# Designing a minibinder against HicA

The target is the HicA toxin of a Micrococcales toxin-antitoxin system.

Target sequence: MIQIDKDLKKLRTALEKQDARIIEKKSGWMVYPPDRNGTPVMIHLTTSDHRAMKNARSLLRKAGFDV

Starting binder: SARRRARIIARVIEELGREEGLDDLLEDFRDYVRVLEERERRGELTGAMVSNALMSMENGAPELRPVRREFEARLRREERRAAAQ

Structure prediction before any mutation:
Amino acid sequence: MIQIDKDLKKLRTALEKQDARIIEKKSGWMVYPPDRNGTPVMIHLTTSDHRAMKNARSLLRKAGFDV
Amino acid sequence: SARRRARIIARVIEELGREEGLDDLLEDFRDYVRVLEERERRGELTGAMVSNALMSMENGAPELRPVRREFEARLRREERRAAAQ
């Protein structure tokens, strides 16, 4: 089946456990950290390559998420 | 400043979107720009938010790299102008 969808599901679950607010967009997610001064992160999901996922995790870590 | 950076990114997105035919791909980033503008109105905008918007823009969408390059060029010009005052 689709491994990228499983990776995305795991990522979403981890973000929600950390109280992220996730808004779905045409090409991805807008992720808001629980701290209102935290940096929102836009994640493109239309290309599901591992480099893009690795970079998205790095941006989320900069925003304060443990991912 | 964060305000200056946010205004530059908004302008670059609008101009390059029209010129490059990237408008559909950039539609979701206009939503990010709206978020930055809302934070600016509240006095809550940070440089990290602008930097993350730029990195998010390119990630998974290499055809948007010219947008980041144009933003960096304009920012350098603004910084040179400010330093000459």
């Amino acid at each position: 089946m689709i491994q990228i969808d499983k990776d995305l599901k795991k990522l979403r679950t981890a973000l929600e456990k950390q109280d992220a607010r996730i808004i779905e967009k045409k090409s991805g997610w807008m992720v808001y950290p629980p701290d209102r001064n935290g940096t929102p992160v836009m994640i493109h999901l239309t290309t599901s390559d591992h480099r893009a996922m690795k970079n998205a995790r790095s941006l989320l870590r900069k925003a304060g998420f443990d991912v | 400043s964060a305000r200056r950076r946010a205004r530059i990114i908004a302008r670059v997105i609008e101009e390059l979107g029209r010129e490059e035919g990237l408008d559909d791909l950039l539609e979701d980033f206009r939503d990010y720009v709206r978020v930055l503008e809302e934070r600016e109105r509240r006095g809550e905008l940070t440089g990290a938010m602008v930097s993350n918007a730029l990195m998010s823009m390119e990630n998974g969408a290499p055809e948007l790299r010219p947008v980041r390059r144009e933003f960096e060029a304009r920012l350098r010009r603004e910084e040179r102008r400010a330093a000459a005052q």

Every structure and binding outcome here is computed, not measured.

## Trial 1

The binder's Tyr32 lies against target Met30, Pro40 and Met42, hydrogen-bonding to Pro40's backbone; its loop residue Glu44 pairs with target Arg36. Would phenylalanine in place of Tyr32 and valine in place of Glu44 likely compromise the binder's hold?

Prediction: Unlikely; the hold probably tightens. Both polar links go, but Phe32 adds target Val41 and Val44 meets target Asn37. Nonpolar packing at either site may help. This becomes the template, the best design so far, on which trials build.

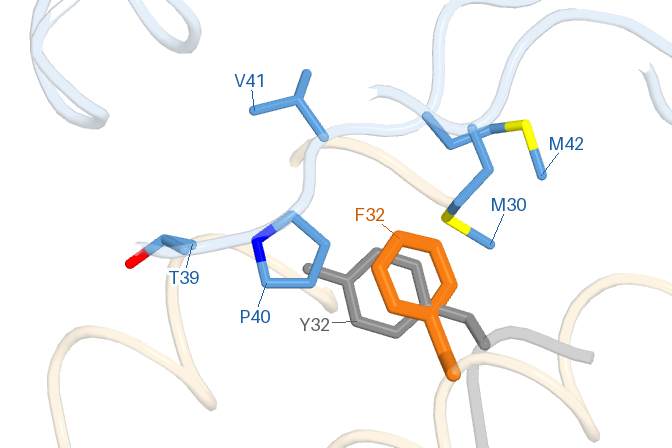
Phenylalanine (orange) in place of Tyr32 (gray), with target Met30, Pro40 and Met42 (blue). Here and below, any dashes link polar atoms that lie close in one sampled model; the text counts only contacts that most of the models share.

## Trial 2

Binder Val44 touches target Asn37, while Asn59, in helix 3, hydrogen-bonds to target Ala52 and Asn55. With glutamate in place of both Val44 and Asn59, would the variant bind less well than the template?

Prediction: Yes, less well. No reliable pose emerges to reveal which substitution is responsible.

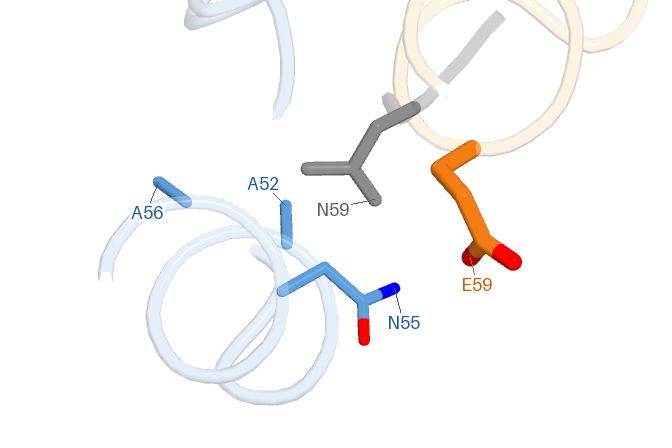
Glutamate in place of Asn59, with target Ala52, Asn55 and Ala56.

## Trial 3

In helix 3, Asn52 rests on target Thr39, and Asn59 on target Ala52 and Asn55. How does glutamate in place of both Asn52 and Asn59 alter recognition?

Prediction: Modelled recognition worsens sharply, leaving the binder's placement uncertain. Added negative charge may suit this uncharged patch poorly.

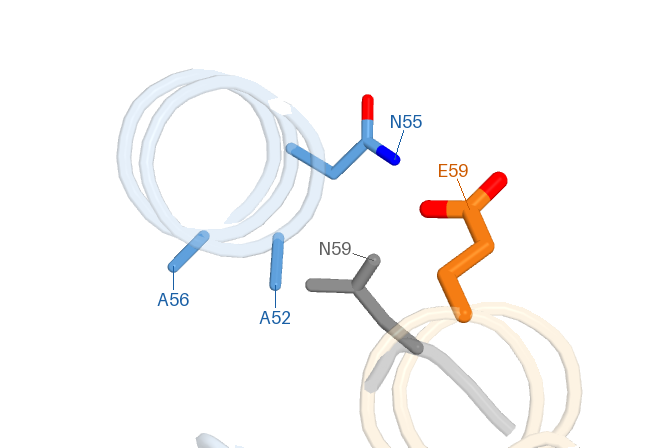
Glutamate in place of Asn59, near target Ala52 and Asn55.

## Trial 4

Val35, in helix 2, touches target Tyr32; binder Asn59 still bonds to target Ala52 and Asn55. Is binding preserved with alanine in place of Val35 and glutamate in place of Asn59?

Prediction: No, expected binding falls, with no dependable pose. Glu59 is the common suspect in these setbacks, though never tested alone.

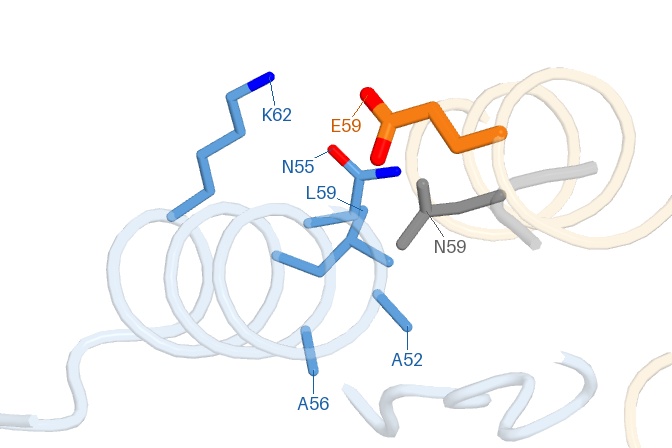
Glutamate in place of Asn59, with target Asn55, Leu59 and Lys62.

## Trial 5

The template retains Asn52 against target Thr39 and Asn59 against target Ala52 and Asn55. Would serine in place of Asn52 and phenylalanine in place of Asn59 likely loosen its grip?

Prediction: Unlikely; the grip probably strengthens, and both substitutions are kept. Ser52 hydrogen-bonds to target Pro40's backbone, Phe59 leans on target Asn55, and binder Met55 reaches target Lys62. The new bond, the ring's packing or both may help.

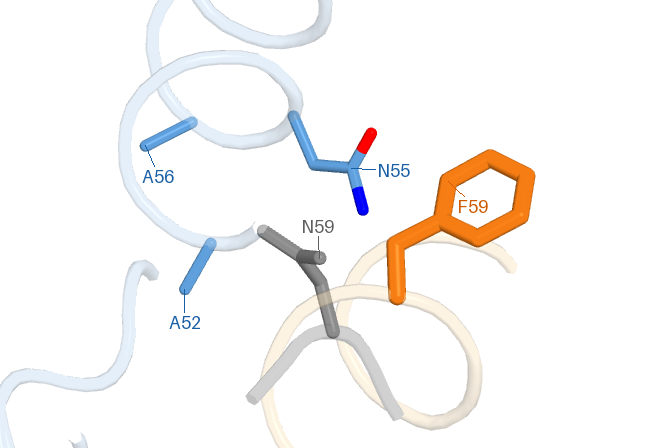
Phenylalanine in place of Asn59, with target Ala52, Asn55 and Ala56.

## Trial 6

Binder loop residue Thr46 grazes target Thr39, on which Met49 of helix 3 rests. Would a variant with serine in place of Thr46 and alanine in place of Met49 bind less well?

Prediction: Yes, far less well. Ser46 hydrogen-bonds to Thr39 and Ala49 still touches it, so the contacts do not explain the drop.

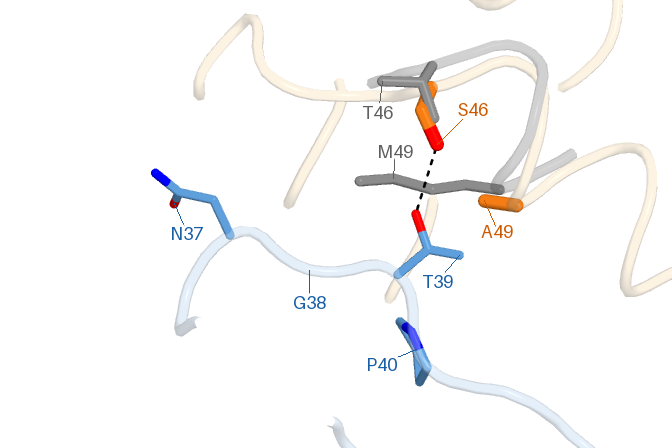
Alanine in place of Met49 and serine in place of Thr46, with target Asn37 through Pro40.

## Trial 7

Binder Phe32 covers target Met30, Pro40 and Met42; binder Met49 meets target Thr39. How do leucine in place of Phe32 and glutamate in place of Met49 alter recognition?

Prediction: Computed recognition deteriorates greatly, and no trustworthy pose remains. Either the lost ring or the added charge could be responsible.

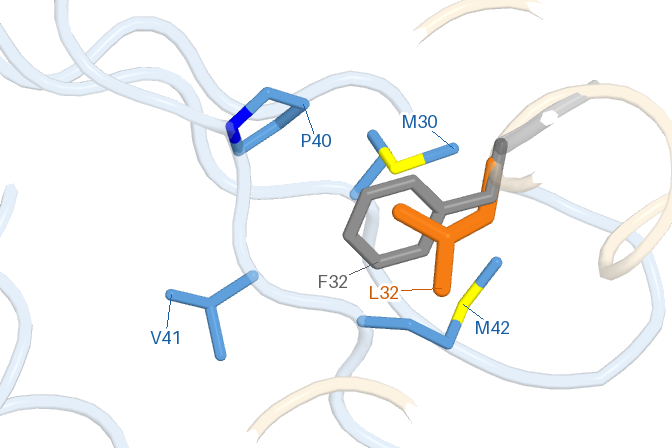
Leucine in place of Phe32, with target Met30, Pro40 and Met42.

## Trial 8

The binder's Val44 sits against target Asn37. Is binding preserved with asparagine in place of Val44?

Prediction: No, modelled binding is greatly reduced. Asn44 only brushes Asn37, binder Arg39 and Arg42 lose their contacts with that residue, and binder Val35 leaves target Tyr32. Valine may steady this whole edge of the interface.

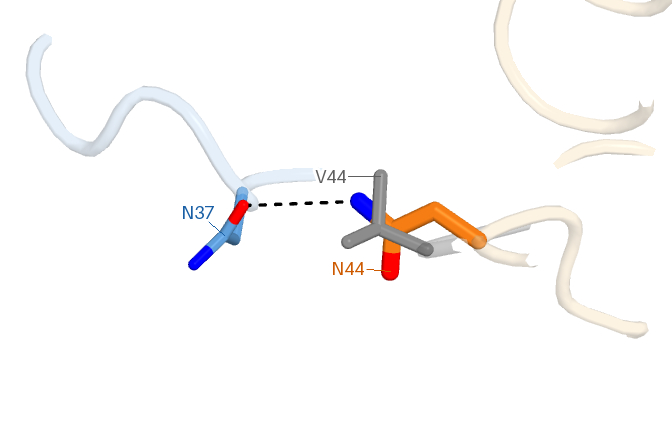
Asparagine in place of Val44, beside target Asn37.

## Trial 9

In helix 2, Leu25 skims target Ser27 and His44, while Arg39 hydrogen-bonds to the target backbone at Arg36 and Gly38. Would glutamine in place of Leu25 and serine in place of Arg39 likely compromise the hold?

Prediction: Unlikely; it probably stays about the same. Neither new residue keeps a lasting contact, suggesting that Arg39's bonds are dispensable. The template stands.

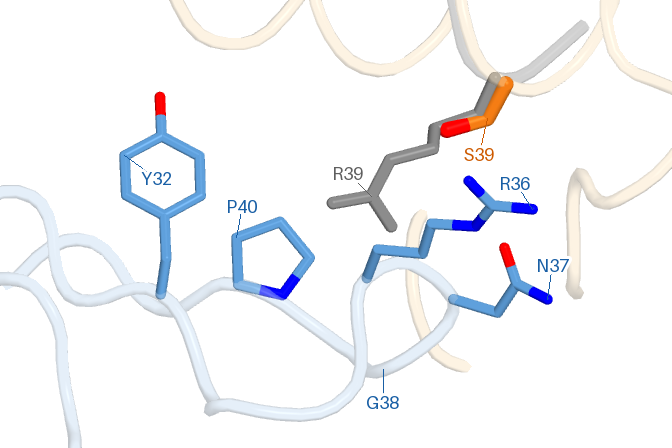
Serine in place of Arg39, with target Arg36, Asn37 and Gly38.

## Trial 10

Phe32, in helix 2, presses on target Met30, Pro40 and Met42. With only leucine in place of Phe32, would the variant bind less well?

Prediction: Yes, much less well, with no credible pose. Hydrophobicity alone seems insufficient: this patch probably needs the broad ring that tyrosine and phenylalanine share.

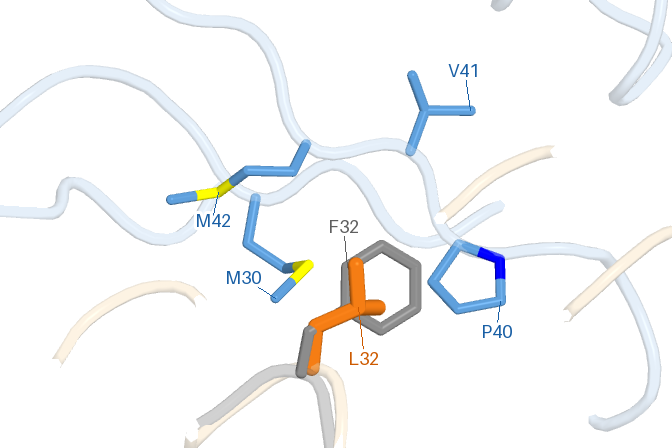
Leucine in place of Phe32, near target Met30, Pro40, Val41 and Met42.

## Trial 11

Binder Val35 contacts target Tyr32; Ser56, in helix 3, hydrogen-bonds to target Met42's backbone. How do methionine in place of Val35 and alanine in place of Ser56 affect recognition?

Prediction: Expected recognition is far poorer, and the pose is unresolved. Alanine lacks the hydroxyl that grips the target strand, but crowding by methionine could also contribute.

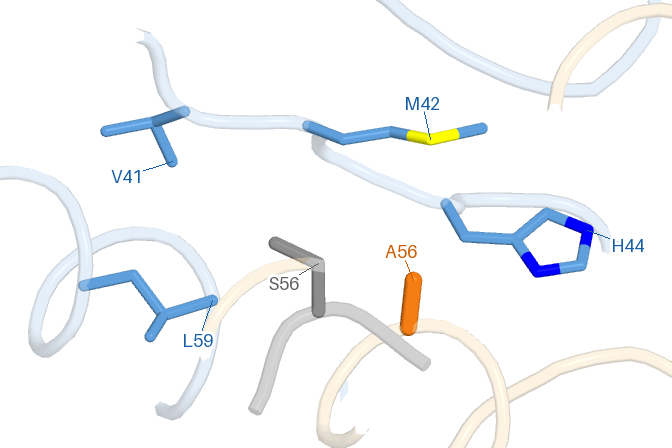
Alanine in place of Ser56, with target Val41, Met42 and His44.

## Trial 12

Neither Ala6, in binder helix 1, nor Glu20, in the following loop, steadily touches the target. Is binding preserved with leucine in place of Ala6 and proline in place of Glu20?

Prediction: Preserved and improved, so both join the template. Neither contacts the target, but binder Leu25 settles onto target His44 and binder Glu27 onto target Lys26. The effect seems indirect, perhaps through a firmer fold.

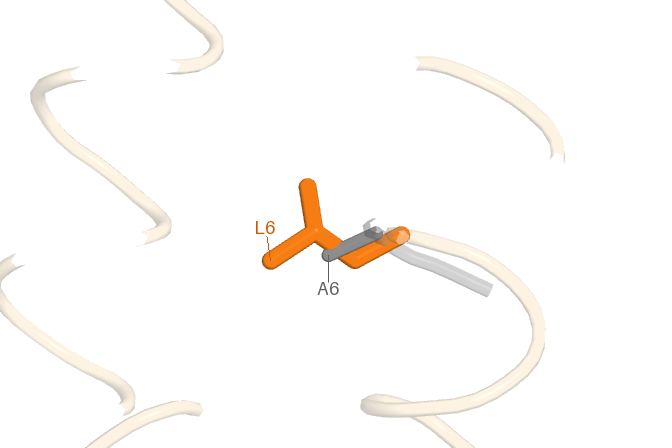
Leucine in place of Ala6, with no target residue close enough to draw.

## Trial 13

Glu27, in helix 2, forms a salt bridge with target Lys26; Glu63, in helix 4, grazes target Thr46. Would proline in place of Glu27 and aspartate in place of Glu63 likely compromise the hold?

Prediction: Yes, it likely weakens. Neither new residue engages the target, and binder Leu25 and Phe29 leave target His44. Proline, lacking a backbone amide hydrogen, may distort helix 2.

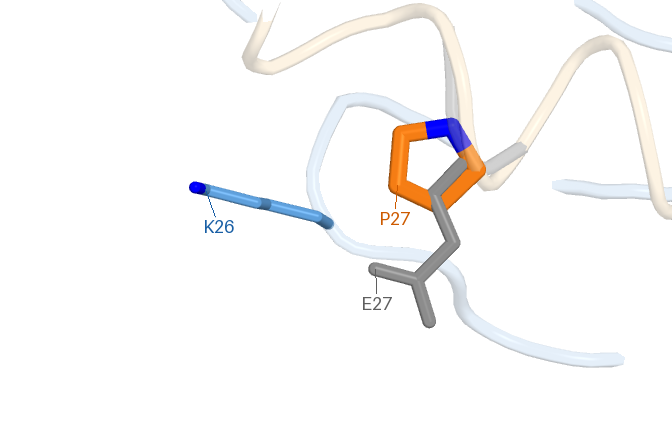
Proline in place of Glu27, with target Lys26.

## Trial 14

Leu16, in helix 1, has no stable target contact; Asp24, in helix 2, touches target Lys26. Would a variant with alanine in place of Leu16 and glutamate in place of Asp24 bind less well?

Prediction: No, about as well. Glu24 forms a salt bridge with Lys26, while binder Glu27 loses its packing there, possibly an even trade. Neither substitution is kept.

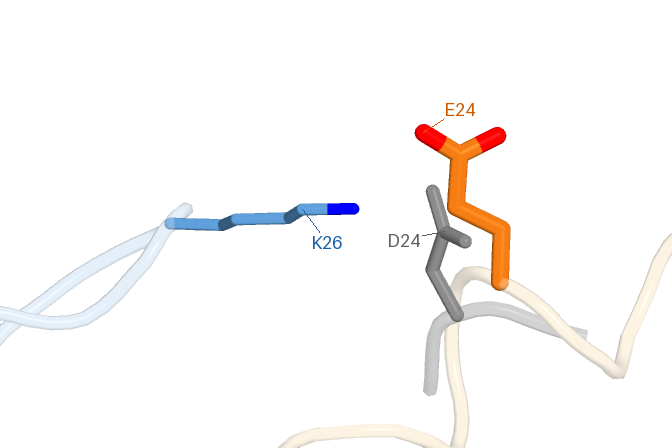
Glutamate in place of Asp24 near target Lys26, with the old binder overlaid on the new pose.

## Trial 15

The binder's Leu25 rests on target His44. How does phenylalanine in place of Leu25 alter recognition?

Prediction: Modelled recognition improves, and this becomes the template. Phe25 spans target Met42 and His44, and binder Leu64 gains contact with His44 as binder Phe29 loses it. The larger, flat side chain probably covers this strand better.

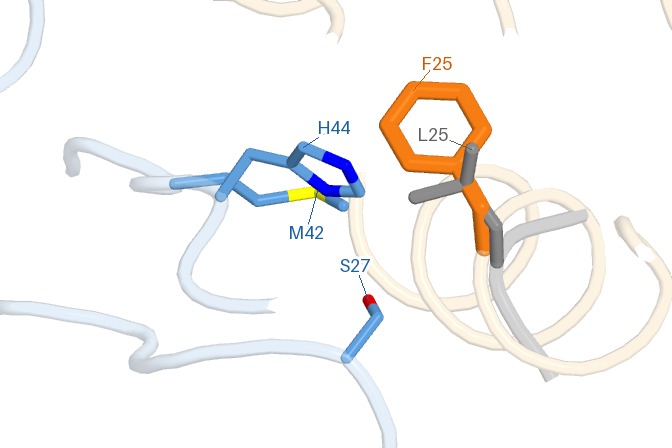
Phenylalanine in place of Leu25, with target Ser27, Met42 and His44.

## Trial 16

Asp28, in helix 2, hydrogen-bonds to the backbone of target Lys26 and Ser27, and to that serine's side chain. Is binding preserved with valine in place of Asp28?

Prediction: No, computed binding drops steeply. The pose shifts, Val28 lands on target Met30 and Met42, and binder Phe25 loses its contacts. Aspartate's hydrogen bonds, which valine cannot supply, apparently position the helix.

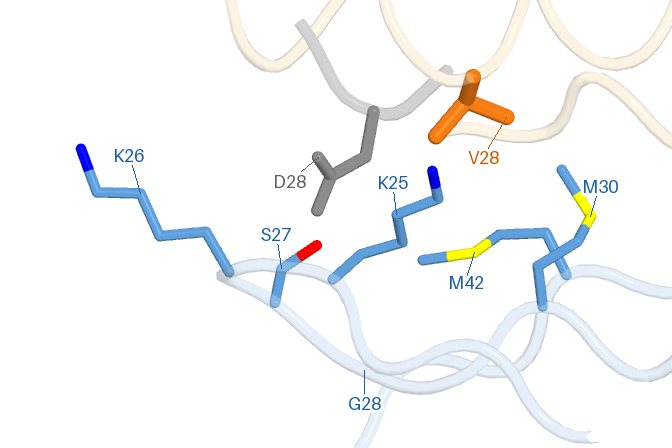
Valine in place of Asp28, with target Lys26, Ser27, Met30 and Met42.

## Trial 17

Asp31, in helix 2, forms a salt bridge with target Lys25; binder Glu63 brushes target Thr46. Would serine in place of Asp31 and aspartate in place of Glu63 likely compromise the hold?

Prediction: Unlikely; it probably changes little, and the template stays. Ser31 hydrogen-bonds to Lys25, perhaps compensating for the lost bridge, while Asp63 only skims target His44 and Thr47.

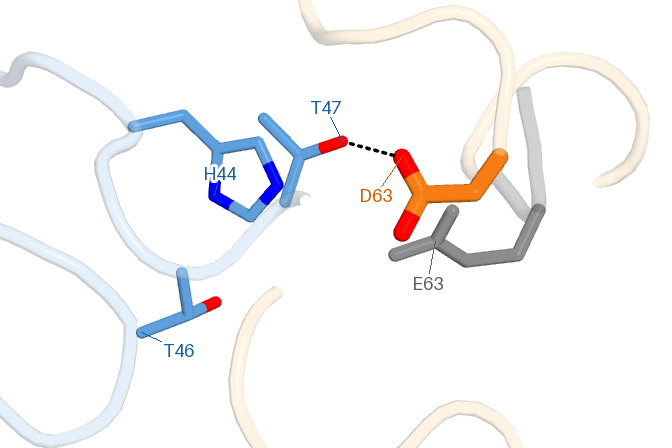
Aspartate in place of Glu63, with target His44, Thr46 and Thr47.

## What the predictions favor

The best design comes from trial 15 and is predicted to bind far better than the start, with a confidently modelled interface. It carries Leu6, Pro20, Phe25, Phe32, Val44, Ser52 and Phe59.

Final binder: SARRRLRIIARVIEELGREPGLDDFLEDFRDFVRVLEERERRGVLTGAMVSSALMSMEFGAPELRPVRREFEARLRREERRAAAQ

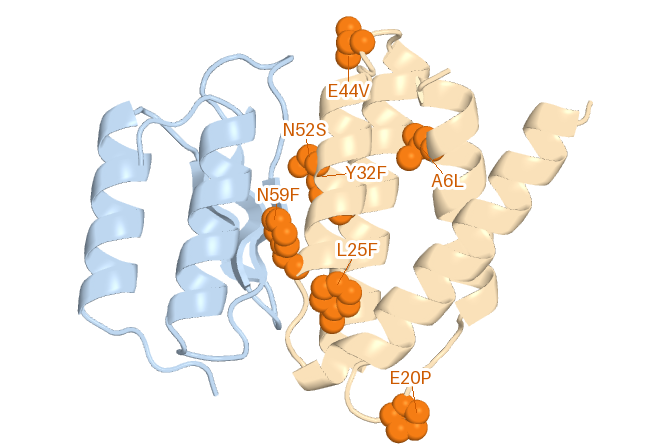
The final complex, with the target pale blue, the binder pale orange and substituted side chains as orange spheres.

The predictions favor aromatic rings at binder positions 25 and 32, covering target Met30, Pro40, Met42 and His44, flanked by Asp28 bonding to the target's Lys26–Ser27 loop and Val44 against target Asn37. Single substitutions support each choice.

Paired substitutions suggest, less firmly, serines at binder positions 52 and 56 to bond with the target backbone, methionine at 49 and phenylalanine at 59, with Leu6 and Pro20 outside the interface. The charges at 31 and 39 appear replaceable.

The predictions disfavor valine at 28, leucine at 32 and asparagine at 44, and probably glutamate at 59 and proline within helix 2.